Interviewer: A lysine in a loop of our target, UPF0298 protein GK1096 from Geobacillus kaustophilus, meets acidic side chains from both halves of an antibody Fv.

The target sequence is: MFPKRQGIIVWLHSLKYGKQLRKFGNIHYISKRLKYAVLYCDMEQVDHVMKKLASLPFVKRVEPSYRPFLKLEFESKGEKEKDSPYPLG

The starting Fv is: VH: EVQLVESGGGLVQPGGSLRLSCAASGFTGDDPYQNWVRQAPGKGLEWVGQIFKLLGELTTHYAESVKGRFTISRDDSKNSLYLQMNSLKTEDTAVYYCAREAVDDDEFLEYWGQGTTVTVSS VL: DIVMTQTPLSLSVTPGQPASISCKSSQSLLYEDVFDYLNWVLQKPGQSPQRLIYEADERDSGVPDRFSGSGSGTDFTLKISRVEAEDVGVYYCMQDFDAITFGQGTKLEIK

Modelled complex:
């Protein structure tokens, strides 16, 4: 099954600018030690989002997540639990 | 060699205006945040304000003590940061520093200028 | 505005002895349960400020490992394991969570 969303790994020079990453997708995870974030965005927008992120001065590099389907399958329940502030629907 | 050099300080009367500049050289990339910080004689550091650029959008933020009187701008073609100070008060007397961050050799480093002195006095 | 409170405001330390500076913020500086927007800045006599620590516990490039930062949320500490003569100056904690505010500073002297 094709997921509607794609994980993007964003390697950062500094975590200071992590708040700004929310403009590009849902932040799933931030590693303080390794200085990276994992974002999810719509599959249709991935190439566009990756280009924009790569142009940012505080971003070292950007990669597609090598586990998009596996992670979504394991986290399908977790996404509902982390949840939207919106009503279930 | 990376350098920040502030200029434009001097003596001015209360109610007057002054424009500070911060010229940068040796930087190889964009800098999202640029800041002004001041230090009154014998006192601690006080943040004045910042200008932030993200994807062509500029945002400014100011300390409450200077809102409505000070304006920060930048000119990327000249690699310069500016502080326009209006309606100056004696409590604005300070050394003014510019500060910015940039990536240098895969390290995110912080740079400060040497400061320029503003004296607001009758 | 987030108020930053440092203690003590002055330290006099024998060379080779440890030093410790406390910083408390009026609001949590913790972002996403991951890191704190807390920095330590040193201003040596006659010099411009320089950052020592960012994200509460990360040393900036070139900062000796005798400097360490710790704490989270609202309570933070800068420690110098063995003070050297070159460490004299004024130490500020600084938050960049929302706007920027500095603590009052802690003057470190050699006795």
């Amino acid at each position: 099954m094709f997921p509607k969303r794609q994980g993007i790994i964003v390697w950062l020079h500094s975590l200071k600018y992590g708040k700004q990453l929310r403009k590009f997708g849902n932040i799933h995870y931030i590693s303080k030690r390794l200085k990276y974030a994992v974002l999810y965005c719509d599959m249709e927008q991935v190439d566009h989002v990756m280009k924009k992120l790569a142009s940012l001065p505080f971003v070292k590099r950007v990669e597609p997540s090598y586990r998009p389907f596996l992670k979504l399958e394991f986290e399908s329940k977790g996404e509902k639990e982390k949840d939207s502030p919106y009503p279930l629907g | 060699e990376v350098q920040l050099v502030e200029s434009g300080g001097g003596l001015v009367q209360p109610g007057g205006s002054l424009r500070l500049s911060c010229a940068a050289s040796g930087f190889t990339g964009d800098d999202p945040y640029q800041n002004w910080v001041r230090q009154a004689p014998g006192k601690g550091l006080e943040w004045v304000g910042q200008i932030f650029k993200l994807l062509g959008e500029l945002t400014t933020h100011y300390a409450e003590s200077v809102k409505g009187r000070f304006t920060i701008s930048r000119d990327d073609s000249k690699n310069s940061l500016y502080l326009q100070m209006n309606s100056l008060k004696t409590e604005d007397t300070a050394v003014y520093y510019c500060a910015r961050e940039a990536v240098d050799d895969d390290e995110f480093l912080e740079y400060w200028g040497q400061g320029t002195t503003v004296t607001v006095s009758s | 505005d987030i108020v930053m409170t440092q203690t003590p405001l002055s330290l006099s330390v024998t060379p080779g002895q440890p030093a410790s500076i406390s910083c408390k913020s009026s609001q949590s500086l913790l972002y996403e349960d991951v890191f704190d927007y807390l920095n330590w800045v040193l201003q040596k006599p006659g010099q411009s400020p320089q950052r020592l620590i960012y994200e509460a516990d990360e040393r900036d490039s070139g900062v000796p490992d005798r400097f360490s930062g710790s704490g989270s949320g609202t309570d933070f500490t800068l420690k110098i394991s063995r003070v050297e003569a070159e460490d004299v100056g004024v130490y500020y904690c600084m938050q960049d969570f929302d706007a920027i505010t500095f603590g009052q500073g802690t003057k470190l002297e050699i006795k």

What surrounds that lysine?

Designer: It is K16, which forms salt bridges with heavy E101 and light D96. The heavy chain also covers H13, Y17, Q20 and P57, while the light chain covers L15, K19, I30 and K32. Residues marked heavy or light are the binder's, the rest are the target's, and numbering is sequential along each chain. All structures and outcomes here are computed and would need confirming by experiment.

Interviewer: How does a design with heavy Y33->E, heavy L54->F and light F97->Y compare with the start?

Designer: It is predicted to do far worse. Originally, heavy Y33 lies against K16 and Y17 and hydrogen-bonds to Q20, heavy L54 touches K23, and the backbone of light F97 bonds to K19. The mutant cannot be placed reliably on the target, so its contacts offer no explanation.

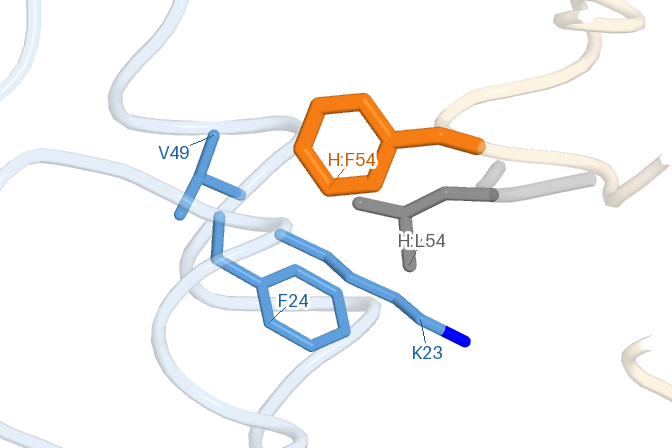
Heavy L54->F near K23, F24 and V49, with the old binder laid onto the new pose, the old side chain gray, the new one orange and target residues blue. Here and below, any dashes link polar atoms that lie close in one sampled model; the text counts only contacts that most of the models share.

Interviewer: Do heavy Y33->E and heavy F108->L make the binder stick better?

Designer: No, predicted binding is probably worse. Heavy E33 trades its predecessor's contacts for a salt bridge with K23. Heavy L108 keeps Y17 but gives up H13 and S14, and light E55 lets go of L15. Changes across both chains suggest a shifted pose, which I cannot assign to either mutation.

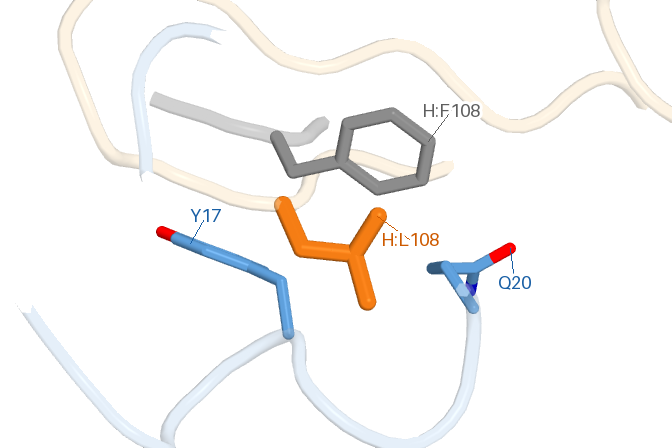
Heavy F108->L near Y17 and Q20, with the old binder laid onto the new pose.

Interviewer: What do heavy V103->H, heavy D106->E and light E55->I do to the strength of the complex?

Designer: Nothing notable, by the prediction. The longer heavy E106 engages H13 and forms a salt bridge with K60, but heavy H103 only grazes H13, where valine rests against it. Light I55 stays against L15 without the glutamate's hydrogen bonds. Gains and losses may cancel, and the start stays in place.

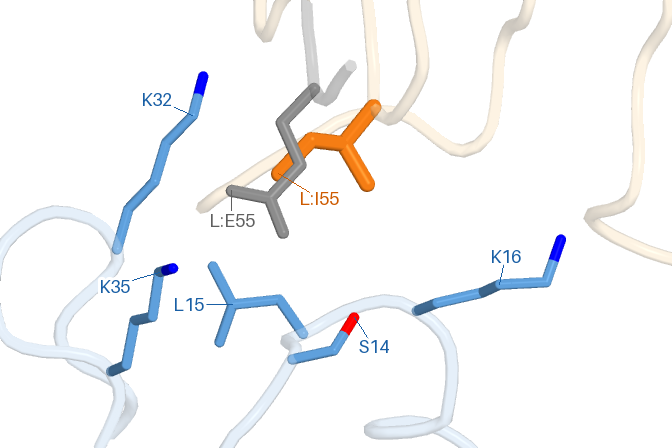
Light E55->I among S14, L15, K16, K32 and K35.

Interviewer: How do light F35->K, Y54->D and F97->Q fare against the start?

Designer: They are expected to underperform it badly. Light F35 originally covers L15 and K32, light Y54 in the framework skims K35, and light F97 bonds to K19 through its backbone. With these aromatic rings replaced by polar groups, no dependable pose emerges, leaving the cause unresolved.

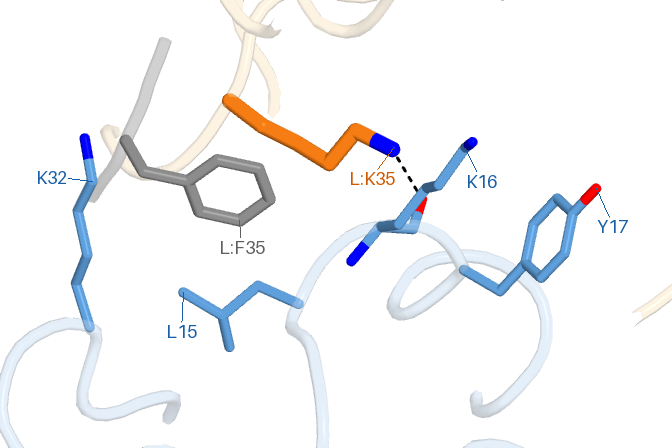
Light F35->K with L15, K16, Y17 and K32.

Interviewer: Does light E55->F alone improve binding?

Designer: No, it makes predicted binding far worse. The glutamate touches L15 and hydrogen-bonds to its backbone, whereas the phenylalanine design has no trustworthy placement. Isoleucine is tolerated here alongside other mutations, so I suspect the ring's bulk or shape more than the lost charge.

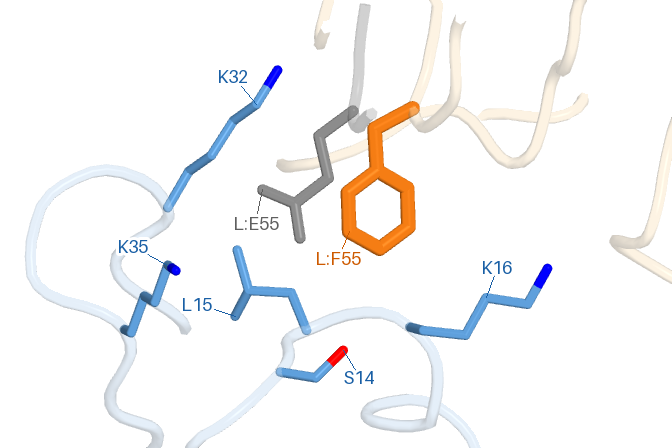
Light E55->F among S14, L15, K16, K32 and K35.

Interviewer: What does light Y31->F do to the complex?

Designer: It strengthens it in the model. In the first light-chain binding loop, the tyrosine contacts G18, K19 and I30. Phenylalanine keeps those and adds R22 and I27, although light E55 loses its hydrogen bond to L15. Removing the hydroxyl plausibly lets the ring settle against the nonpolar isoleucines. This becomes the best design so far.

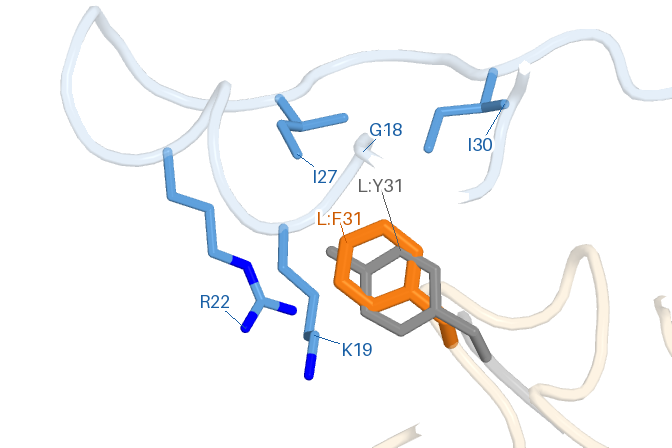
Light Y31->F with G18, K19, R22, I27 and I30.

Interviewer: On that background, how do heavy P32->Y and light Y37->D compare?

Designer: They are predicted to roughly match it, and are not kept. Heavy Y32 retains the proline's contacts with Y17, P57 and F58 and adds a hydrogen bond to the P57 backbone. Light D37 gains a salt bridge with K19 but loses the tyrosine's packing and its bond to the K16 backbone, perhaps an even trade.

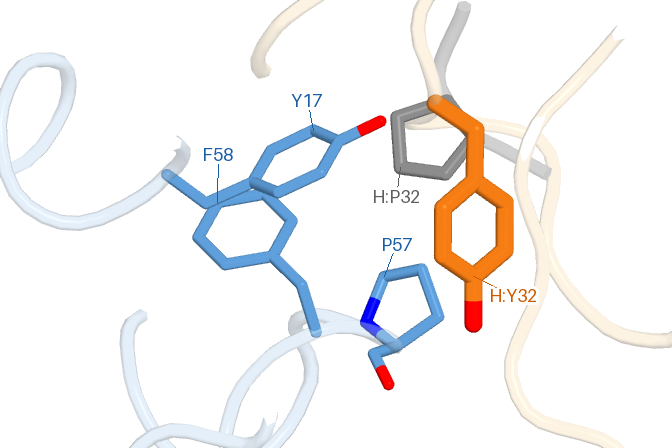
Heavy P32->Y beside Y17, P57 and F58.

Interviewer: Do heavy E101->Y, V103->H and F108->N tighten the grip?

Designer: No, computed binding stays roughly where it is. In the third heavy-chain loop, heavy Y101 still touches K16 but cannot form the salt bridge, and heavy N108 loses most of the phenylalanine's contact with S14 and K16. Heavy H103 may compensate by reaching beyond H13 to Y17, P57 and F58. None is carried forward.

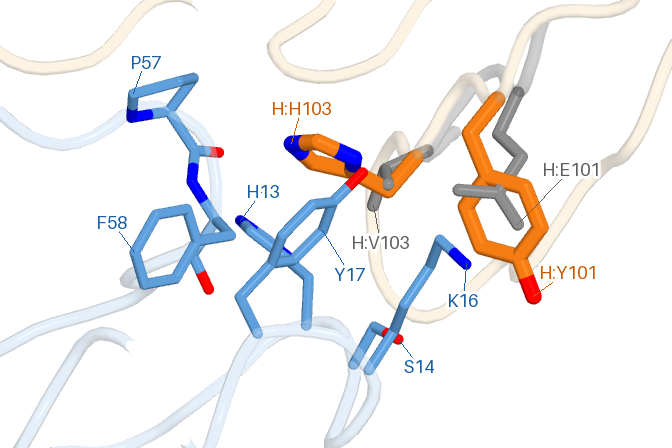
Heavy V103->H and E101->Y with H13, S14, K16, Y17, P57 and F58.

Interviewer: What effect do heavy Y33->E, E101->D and D104->S have on the complex?

Designer: They are predicted to strengthen it, giving the best design so far. Heavy E33 loses the hydrogen bond to Q20, keeps Y17 and forms a salt bridge with K16, while light D96 loses its own. The shorter heavy D101 preserves the links to K16 and Y17, and heavy position 104 has no steady contact before or after. Paired heavy-chain acids may suit the positive lysine, but no mutation is isolated.

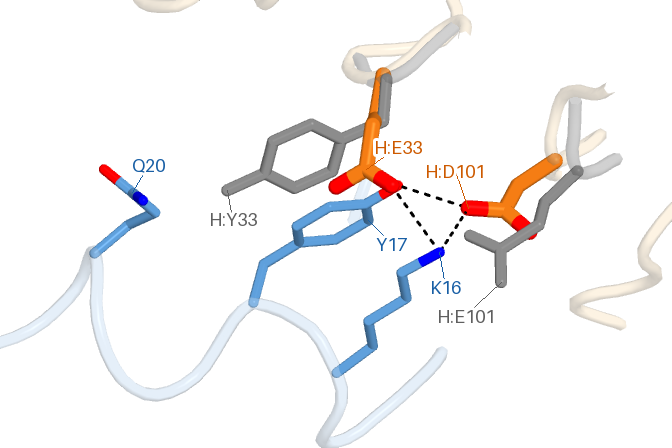
Heavy E101->D and Y33->E around K16, Y17 and Q20.

Interviewer: How does light D96->Q measure up against that design?

Designer: It comes out about level in the prediction, so the aspartate stays. By now light D96 offers only a backbone hydrogen bond to K19, and glutamine just brushes K16 and K19. Its charge may be dispensable once the heavy chain supplies both partners for K16.

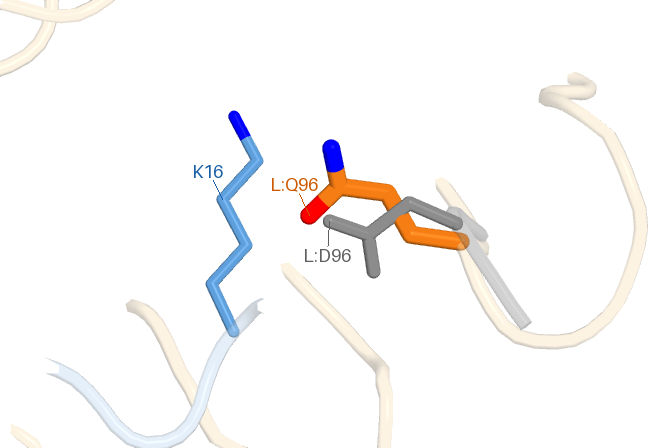
Light D96->Q near K16.

Interviewer: Do heavy D30->W and light D96->W help the binder hold on?

Designer: No, modelled binding is far worse. Heavy W30 rests on P57, which the aspartate hardly reaches, and light W96 meets K16 instead of bonding to K19. Light Y37 loses its bond to the K16 backbone, and heavy F108 leaves Y17. Crowding around K16 is plausible, though either tryptophan could be responsible.

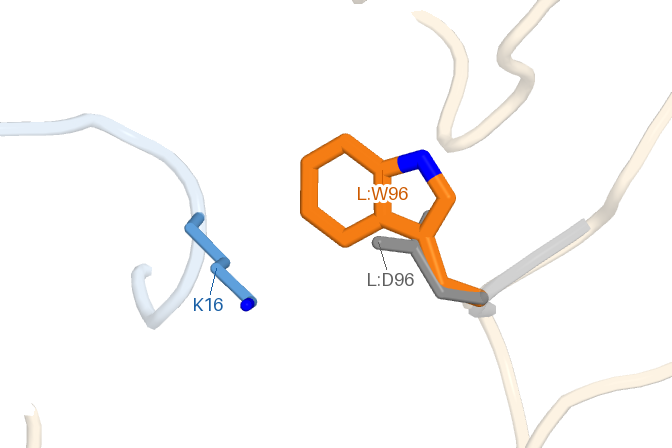
Light D96->W near K16.

Interviewer: What do heavy E33->Y, F52->Y and L55->M do to binding strength?

Designer: They weaken it slightly in the prediction. Heavy Y33 regains Q20 and touches P57 and F58, but forfeits the K16 salt bridge. Heavy Y52 largely withdraws from Y17 and Q20, and heavy M55 keeps F24 while losing K52 and L56. The losses appear to outweigh the added packing.

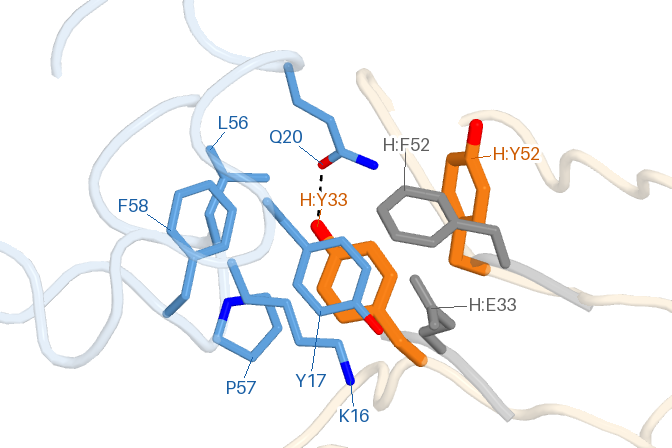
Heavy E33->Y and F52->Y with K16, Y17, Q20, L56, P57 and F58.

Interviewer: How do heavy D30->Y, light V34->I and light F97->W compare with the best design so far?

Designer: They are expected to underperform it. Heavy Y30 remains at the fringe of P57, light I34 touches I30 and K32 as valine does, and light W97 adds packing against K19. Those contacts do not explain the drop. Losses elsewhere might, including light F31 with I27 and heavy F108 with Y17.

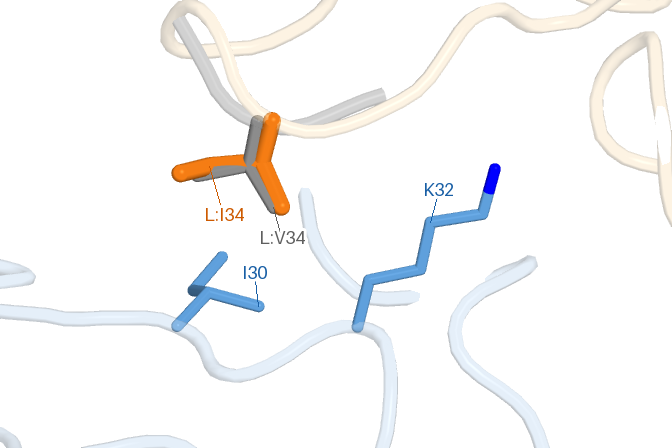
Light V34->I beside I30 and K32.

Interviewer: Do heavy F108->V and light F35->V make it stick better?

Designer: Yes, predicted binding improves slightly, and both are kept. Heavy V108 holds S14 but releases K16 and Y17, while light V35 holds L15 but releases K32. Meanwhile heavy V103 reaches F58, and the backbones of heavy S104 and heavy D106 bond to H13 and K35, respectively. Smaller side chains may let that heavy-chain loop settle closer.

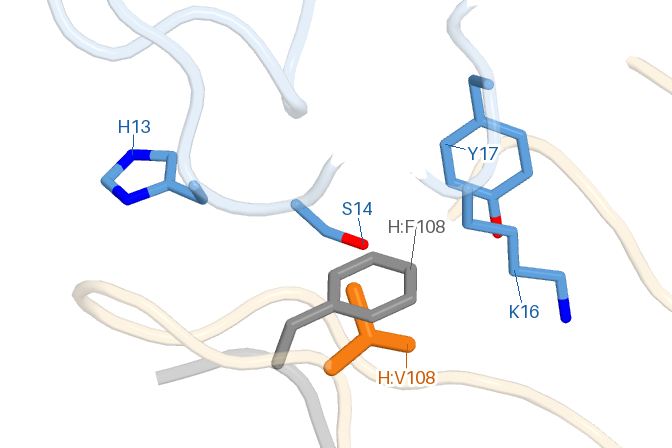
Heavy F108->V with H13, S14, K16 and Y17.

Interviewer: Which design ranks highest overall?

Designer: That last one, which is predicted to bind far better than the start. It carries heavy Y33->E, E101->D, D104->S and F108->V, with light Y31->F and F35->V.

Its sequence is: VH: EVQLVESGGGLVQPGGSLRLSCAASGFTGDDPEQNWVRQAPGKGLEWVGQIFKLLGELTTHYAESVKGRFTISRDDSKNSLYLQMNSLKTEDTAVYYCARDAVSDDEVLEYWGQGTTVTVSS VL: DIVMTQTPLSLSVTPGQPASISCKSSQSLLFEDVVDYLNWVLQKPGQSPQRLIYEADERDSGVPDRFSGSGSGTDFTLKISRVEAEDVGVYYCMQDFDAITFGQGTKLEIK

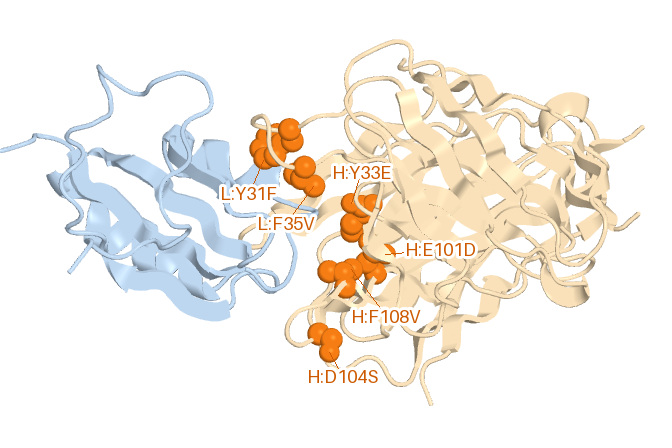
The whole final complex, with the target pale blue, the binder pale orange and side chains that differ from the start as orange spheres.

Interviewer: What does this target want from a binder?

Designer: The predictions favor acids facing its positive residues: heavy E33 and D101 at K16, heavy D105 and D106 at K60, light D57 at K32 and light E32 at R22. Between them they favor nonpolar packing, most clearly light F31 against I27 and I30. Heavy P32 and F52 cover Y17, heavy L54 and L55 cover the patch around L56, and light Y37 hydrogen-bonds to the target backbone. Valines at heavy 108 and light 35 are slightly preferred as a pair.

They disfavor phenylalanine at light 55. With less certainty about the individual culprits, they also argue against combining large aromatics at heavy 30 and light 96 or 97, and against replacing the rings at light 35, 54 and 97 together with polar side chains.